# Substitutions in a nanobody against a Treponema Hpt domain

The target was an Hpt domain-containing protein from Treponema lecithinolyticum.

Target sequence: MEENISIEFSQALAGLDGDKDLYKTLLDCWFEEKQFDKTVLEKLIAKDGKISAASYVHRMKGAAGALGAQALFKAAQELENILKEKTQGDIAKACEQMDMLYRKTNAALNAIRTNL

Starting nanobody, numbered sequentially along the chain: QVQLVESGGGLVQAGGSLRLSCAASGSTSNIYIVGWYRQAPGKQRELVAVIVDGIYIKYADSVEGRSTISSDNAKNTVYLQLSSLKPEDTAVYYCNALKKPSGPVFRFDSYWGQGTQVTVSS

A model of the two together, with the target as the first chain:
Amino acid sequence: MEENISIEFSQALAGLDGDKDLYKTLLDCWFEEKQFDKTVLEKLIAKDGKISAASYVHRMKGAAGALGAQALFKAAQELENILKEKTQGDIAKACEQMDMLYRKTNAALNAIRTNL
Amino acid sequence: QVQLVESGGGLVQAGGSLRLSCAASGSTSNIYIVGWYRQAPGKQRELVAVIVDGIYIKYADSVEGRSTISSDNAKNTVYLQLSSLKPEDTAVYYCNALKKPSGPVFRFDSYWGQGTQVTVSS
């Protein structure tokens, strides 16, 4: 049984100088399109190589960090490092972890959005 | 270090338009978020428009449909076009840039300009 994902909202807000309007704007941007799709990532790895896949993950990592989605940020950092061959790891396992954390993170971020 | 200079403000009639500019200089690489804010006398500063990662654009409800944010990377400048201006748009408009530091990131370095006055007369 998986626990709910905790969003580091206070830390993220402090990083934006307490600007709740900006945080809300970043949150709206996050939900305007799908930020991570396991199938897109797998196709990038197979077709265009690991560096293109790393860039894809890097973009989502930045947005997750800005919102305080620390678990997703850390998983994205790990996958990015594996794809850039800076660390060794199982790409398929890291992708599955990313997919699971992405779904849980969206649920947690949506709960924050409704309470802003 | 990043320096931001706003320009393009002034006095304009209701229904008119202005184009505000935010020119960035200094160490401008890794600027991630550029936002336009405004503050009317006696009111809190409010977000007007933002461009995230050079691509994602969002507007405050109060200016949606009446504003356009854009950027010119060659000039390190972000623009805010305001149209159908109303007296309630009267404020000092500020540019803000959030820069990612190197390495792991939850934090941004924040830089502000000194502002440009927009006054909309009826």

Every structure and binding outcome here was predicted by computation, and none was measured.

## Candidate 1: R107K/F108L

Carrying R107K/F108L in CDR3, the binder was predicted to bind about as well as the starting design, which remained the reference. F108 had packed against target L16 and A66, whereas the smaller leucine only brushed them and G15. Position 107 went from no steady contact to grazing target G15. Binder Y32 gained packing on target A66, perhaps offsetting the missing ring.

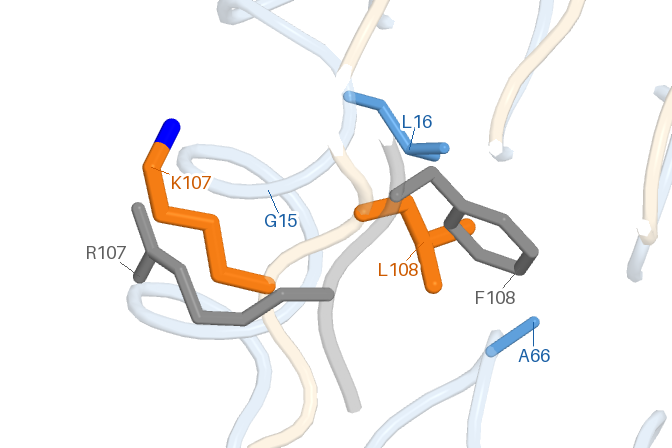
R107K/F108L near target G15, L16 and A66, with old side chains gray, new ones orange and target residues blue. Dashes in these pictures mark polar contacts in a single prediction; the text goes by what most predictions agree on, which may be fewer bonds.

## Candidate 2: S110R

Against the reference, the S110R variant won on predicted affinity. In CDR3, serine had hydrogen-bonded to target D17. Arginine instead formed a salt bridge and packed with target D19, and hydrogen-bonded to the backbone of L16. Its length and positive charge plausibly suited this acidic loop. Binder I33 and L98 also gained packing on target L22, and this candidate became the reference.

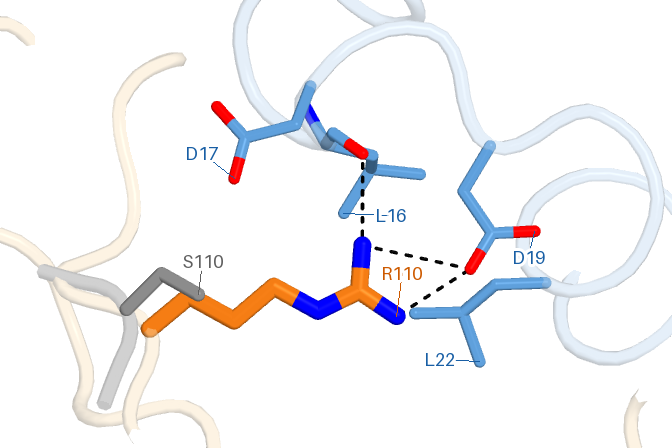
S110R beside target L16, D17, D19 and L22.

## Candidate 3: R110G

Introducing R110G into the binder decreased its predicted affinity for the target. With no side chain, glycine kept none of arginine's contacts with target L16 and D19, which probably explained the decline. Elsewhere, binder K58 and L98 lost packing while V50 and F106 gained some. R110 stayed.

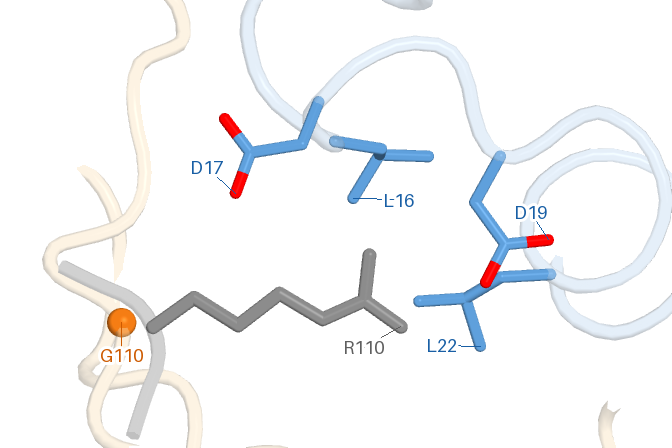
R110G with target L16, D17, D19 and L22.

## Candidate 4: I55V/R107F

With I55V/R107F, the binder was expected to be no different in strength from the reference. In CDR2, the shorter valine loosened the packing of position 55 on target R59. In CDR3, arginine had only grazed target G15, and phenylalanine found no steady partner. Binder K58 traded some packing for a salt bridge with target D28. Neither substitution was carried forward.

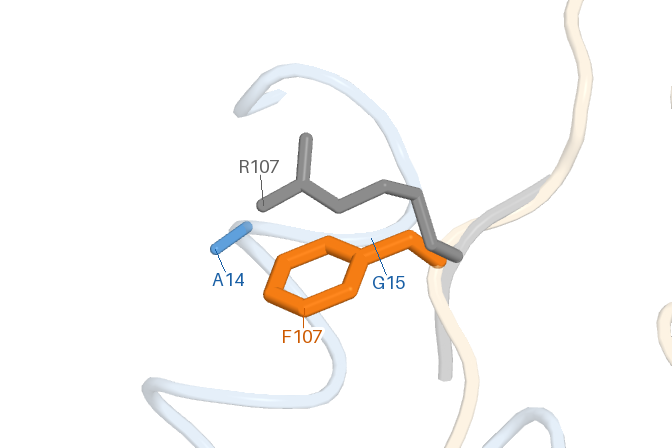
R107F near target A14 and G15.

## Candidate 5: Y32A/V50P/F106G/R107Q

Against the reference, the Y32A/V50P/F106G/R107Q variant lost heavily on predicted affinity. It could not be placed reliably on the target, so its contacts were unknown. In the reference, F106 had packed on target Q11, A12 and Q70, while the other three residues made only light contact. Removing that ring may have mattered, as may putting proline into a strand at position 50, but the effects could not be separated.

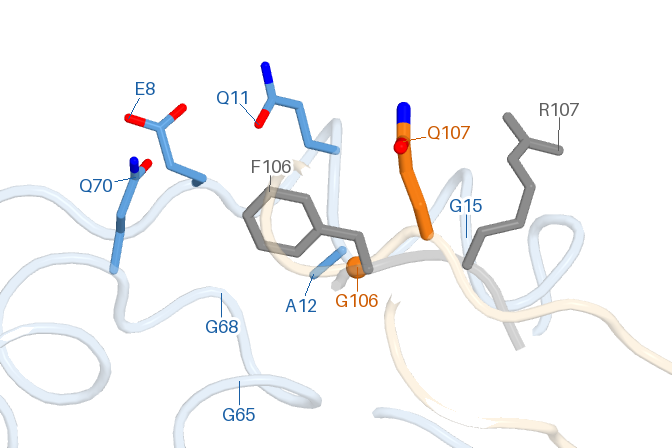
F106G/R107Q near target Q11, A12, G15 and Q70.

## Candidate 6: K58Y

Introducing K58Y into CDR2 lowered the binder's predicted affinity. Lysine had lain along target T25, D28, C29 and E32, forming a salt bridge with E32. Tyrosine retained only the packing on T25. A flexible, positively charged side chain apparently suited this acidic stretch of helix better than a neutral ring, and K58 was kept.

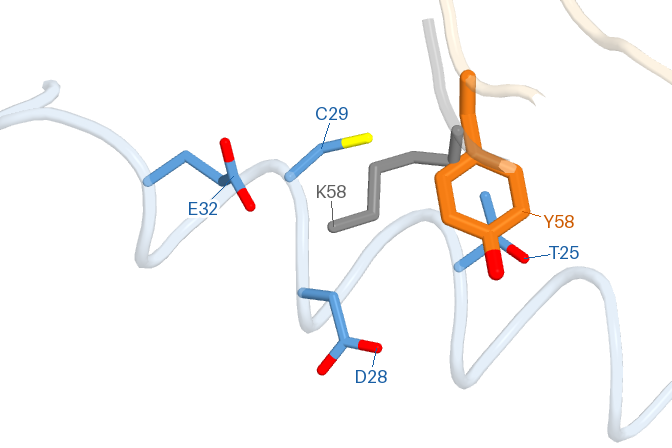
K58Y against target T25, D28, C29 and E32.

## Candidate 7: Y32F/I33H/Y56V/F108H

Carrying Y32F/I33H/Y56V/F108H, the binder was predicted to be far weaker than the reference. No dependable binding arrangement emerged. Binder I33 had packed on target L22 and L26, and F108 on L16 and A66, so both histidines brought polarity to hydrophobic contacts. Valine at 56 could not supply tyrosine's hydrogen bond to target E33. Any of these changes, or the loss of the Y32 hydroxyl, could have contributed.

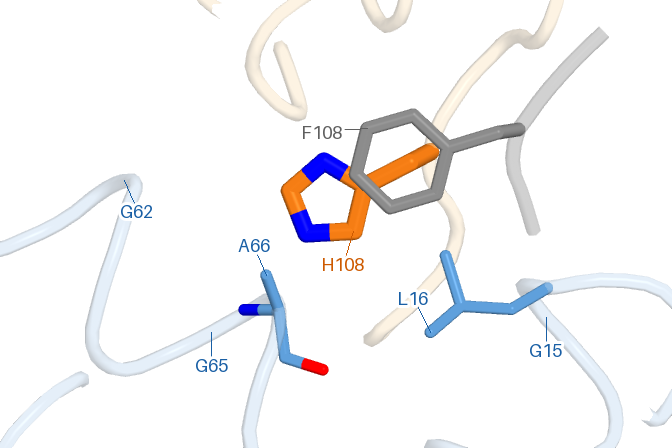
F108H near target G15, L16 and A66.

## Candidate 8: L98G

Against the reference, the L98G variant lost on modelled affinity. This CDR3 leucine had packed against target L22, and glycine made no steady contact. New packing by binder V50 on target T25 and by R110 on L16 evidently did not compensate. The result suggested that position 98 needed a side chain long enough to reach the target's leucine surface.

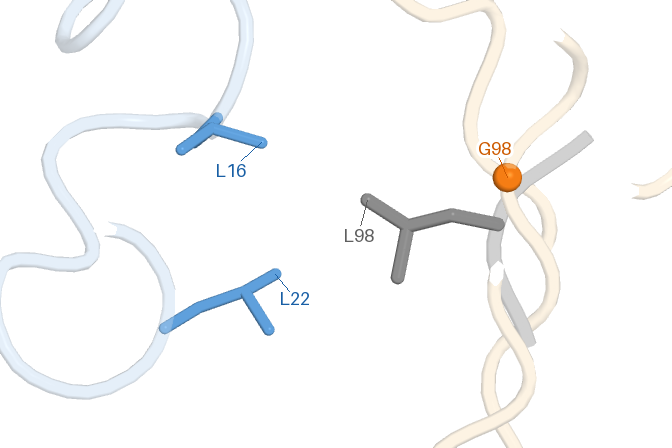
L98G beside target L16 and L22.

## Candidate 9: I33Y/D53W

Introducing I33Y/D53W into the binder sharply decreased its predicted affinity. In CDR1, tyrosine still packed on target L22 and L26, as isoleucine had. In CDR2, tryptophan packed on target R59 and G62, where aspartate had only brushed R59. These contacts did not explain the large drop. The bulkier rings may have fitted poorly, or removing a negative charge near R59 may have been costly.

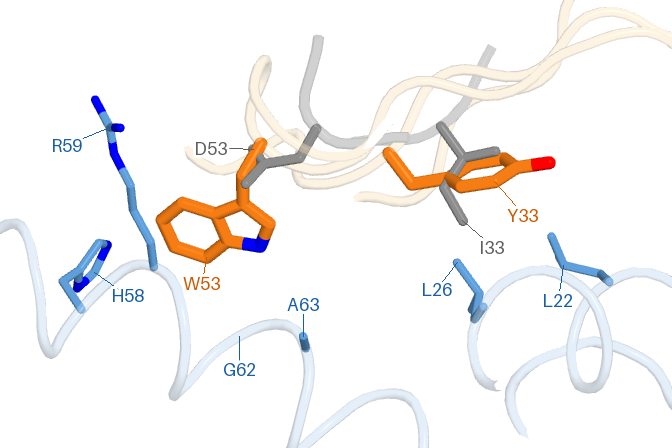
I33Y/D53W with target L22, L26, R59 and G62.

## Candidate 10: Y32N/R110K

With Y32N/R110K, the binder was expected to be much weaker than the reference, and its position on the target was uncertain. Y32 had lightly touched target G62, A63 and A66, while R110 had engaged L16 and D19. Lysine preserved the charge but lacked arginine's broad hydrogen-bonding group, and asparagine removed an aromatic ring from CDR1. Neither change could be blamed alone.

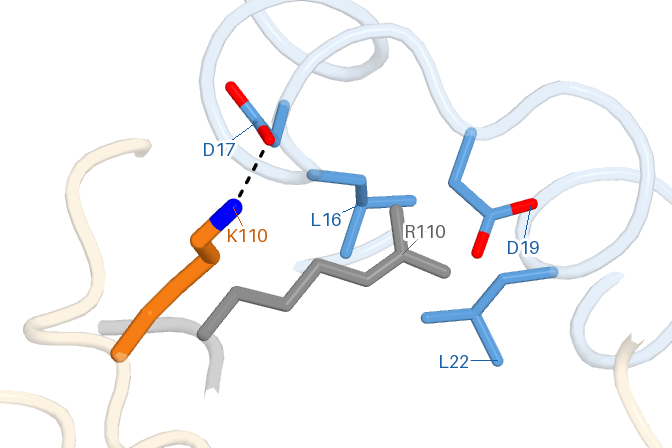
R110K near target L16, D17, D19 and L22.

## Candidate 11: Y56W/K58R/K100Q/R110N

Against the reference, the Y56W/K58R/K100Q/R110N variant lost on computed affinity. The CDR2 contacts largely survived: W56 kept the hydrogen bond to target E33 and added packing on Q35, and R58 kept the salt bridge to E32. Position 100 touched the target only lightly before and after. N110, however, gave up the bonds to target L16 and D19 and merely grazed D17, making it a plausible but unproven cause.

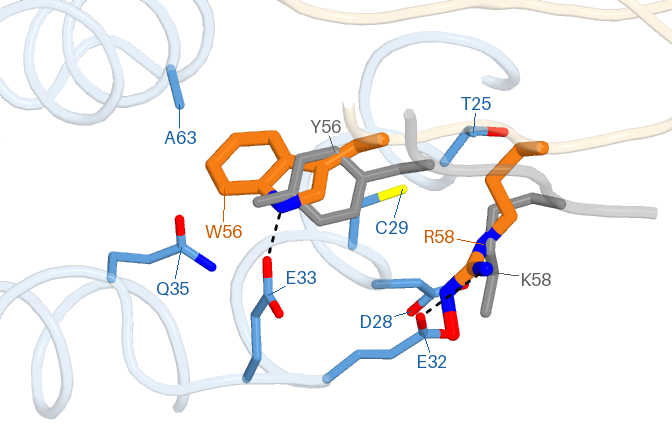
Y56W/K58R with target T25, C29, E32, E33 and Q35.

## Candidate 12: F106P/R110S

Introducing F106P/R110S into CDR3 reduced the binder's predicted affinity. Proline packed on target G65 in place of phenylalanine's contacts with Q11, A12 and Q70. Serine recovered its hydrogen bond to target D17 but surrendered the salt bridge to D19, and binder I33 and L98 lost their packing on target L22. This reversed the favorable substitution of candidate 2, so proline's own effect was unclear.

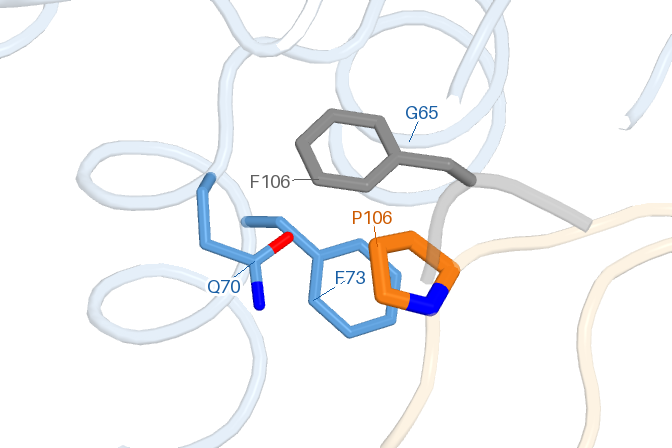
F106P near target G65, Q70 and F73, with the old binder laid onto the new pose.

## Candidate 13: S102P/F108L

Carrying S102P/F108L, the binder was predicted to be stronger than the reference, and it took over that role. Position 102 made no steady contact before or after, and L108 only brushed target G15 and L16, where phenylalanine had packed on L16 and A66. Binder F106, however, gained packing on target G62, A66 and F73. Proline may have stiffened CDR3, or leucine may have made room for F106. F108L had been part of a tie in candidate 1, so it could not be credited alone.

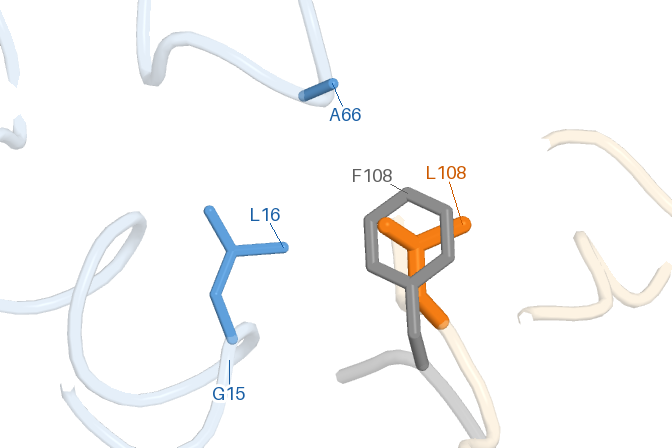
F108L beside target G15, L16 and A66.

## Candidate 14: I33V/D53S/K58R/P104L

Against the reference, the I33V/D53S/K58R/P104L variant lost by a wide margin on predicted affinity. The shorter V33 barely reached target L22 and L26, and S53 lost aspartate's salt bridge to R59. R58 preserved the salt bridge to target E32, while position 104 remained in light contact with F73. Binder F106 also lost its packing on target G62 and A66. Weakening hydrophobic and charged contacts together probably accounted for the decline.

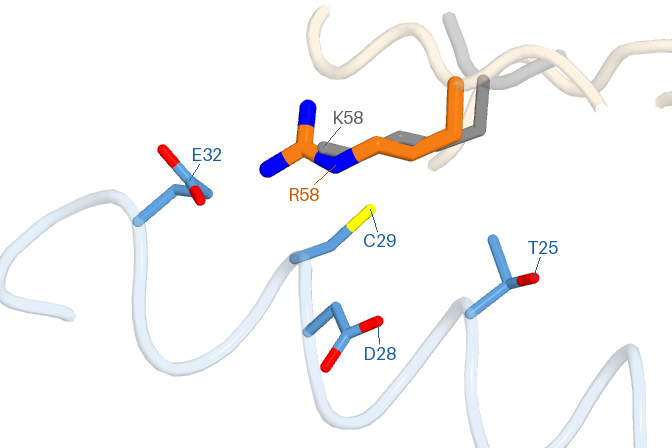
K58R against target T25, D28, C29 and E32.

## Candidate 15: P104A/L108I

Introducing P104A/L108I into CDR3 greatly decreased the predicted affinity. Local changes were small: position 104 stopped brushing target Q77, and position 108 stopped brushing L16. Farther away, binder D53 lost its salt bridge to target R59, and Y56 lost its hydrogen bond and packing with E33. Removing proline's rigidity or adding a branch close to the backbone may have reshaped CDR3 and shifted the whole binder.

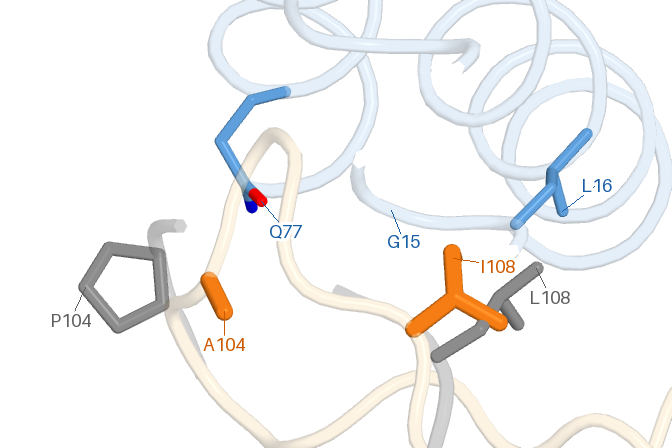
P104A/L108I near target G15, L16 and Q77.

## Candidate 16: I57R/R110H

With I57R/R110H, the binder was expected to bind more tightly than the reference. Histidine exchanged arginine's salt bridge with target D19 for a hydrogen bond to the backbone of G15 and packing on L16 and D17. A compact polar ring therefore seemed another way to hold this loop. Position 57 in CDR2 had no steady contact in either form, though its added charge might have helped near the acidic target surface. Both substitutions entered the reference.

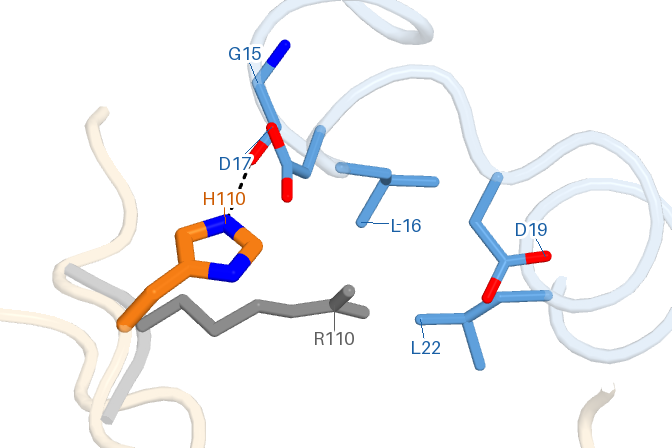
R110H with target G15, L16, D17 and D19.

## Candidate 17: L98K/P101L/V105T/H110S

Against the reference, the L98K/P101L/V105T/H110S variant won on predicted affinity. L98 had by now only grazed target L16 and L22, whereas lysine packed on both and formed a salt bridge with D17. S110 replaced histidine's contacts with a hydrogen bond to that same aspartate. T105 newly brushed target Q70 and F73, and position 101 still had no steady partner. Lysine's nonpolar stem and charged tip plausibly took over the hold on the loop, although no variant isolated it. All four substitutions were carried forward.

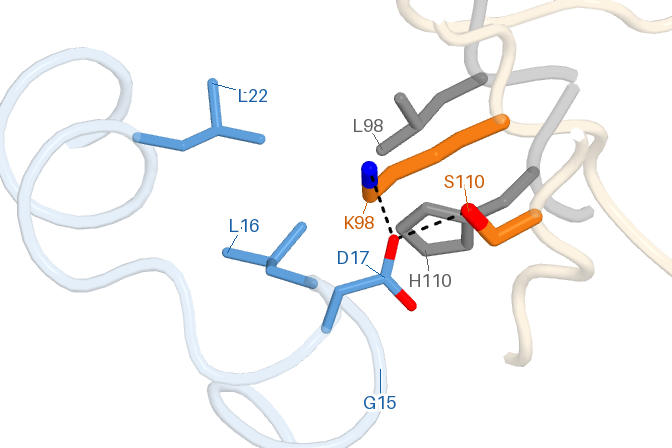
L98K/H110S beside target G15, L16, D17 and L22.

## Candidate 18: V50I

Introducing V50I into CDR2 decreased the binder's predicted affinity. Valine had only brushed target L22 and T25, while isoleucine packed against both. The contacts alone did not explain the loss, though the extra bulk may have crowded a closely fitted spot. V50 was retained.

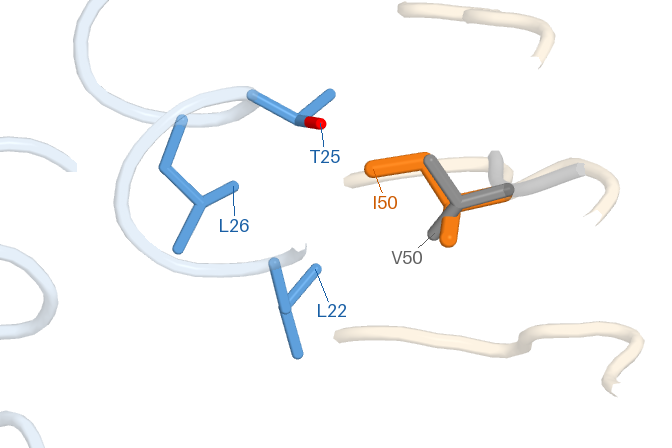
V50I against target L22, T25 and L26.

## The final design

Candidate 17 was the best design overall, with a confidently modelled interface and far better predicted binding than the start. It carried I57R/L98K/P101L/S102P/V105T/F108L, with position 110 back at serine.

Final sequence: QVQLVESGGGLVQAGGSLRLSCAASGSTSNIYIVGWYRQAPGKQRELVAVIVDGIYRKYADSVEGRSTISSDNAKNTVYLQLSSLKPEDTAVYYCNAKKKLPGPTFRLDSYWGQGTQVTVSS

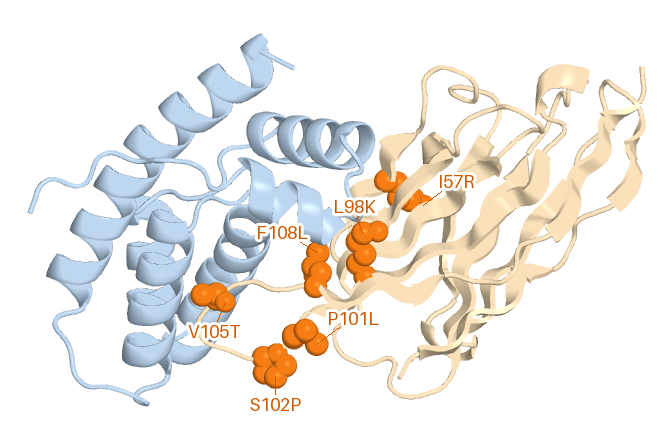
The whole final complex, with the target pale blue, the binder pale orange and side chains that differ from the start shown as orange spheres.

## What this target wants from a binder

The predictions favored nonpolar packing over target L16, L22 and L26, supplied by binder I33, L47, V52 and the stem of K98. Binder F106 added an aromatic ring against target G62, G65, A66 and F73.

Around this packing, they favored complementary charges and hydrogen bonds. The target's acidic loop took a salt bridge from binder K98 and a hydrogen bond from S110 at D17, and a hydrogen bond from framework Y37 at D19. Arginine or histidine also served at 110 when position 98 was leucine. In CDR2, K58 paired with target E32, D53 with R59, and Y56 with E33. Binder Y32 hydrogen-bonded to the backbone of target A63, and the backbone of P104 to target Q77.

The clearest things to avoid, each tested alone, were glycine at 98 or 110, tyrosine at 58 and isoleucine at 50. Replacing Y32, I33, D53, Y56, P104 or F106 was also disfavored, though only in combinations. Extra contact did not guarantee better predicted binding, so the models favored side chains that matched the local size and charge while preserving contacts elsewhere.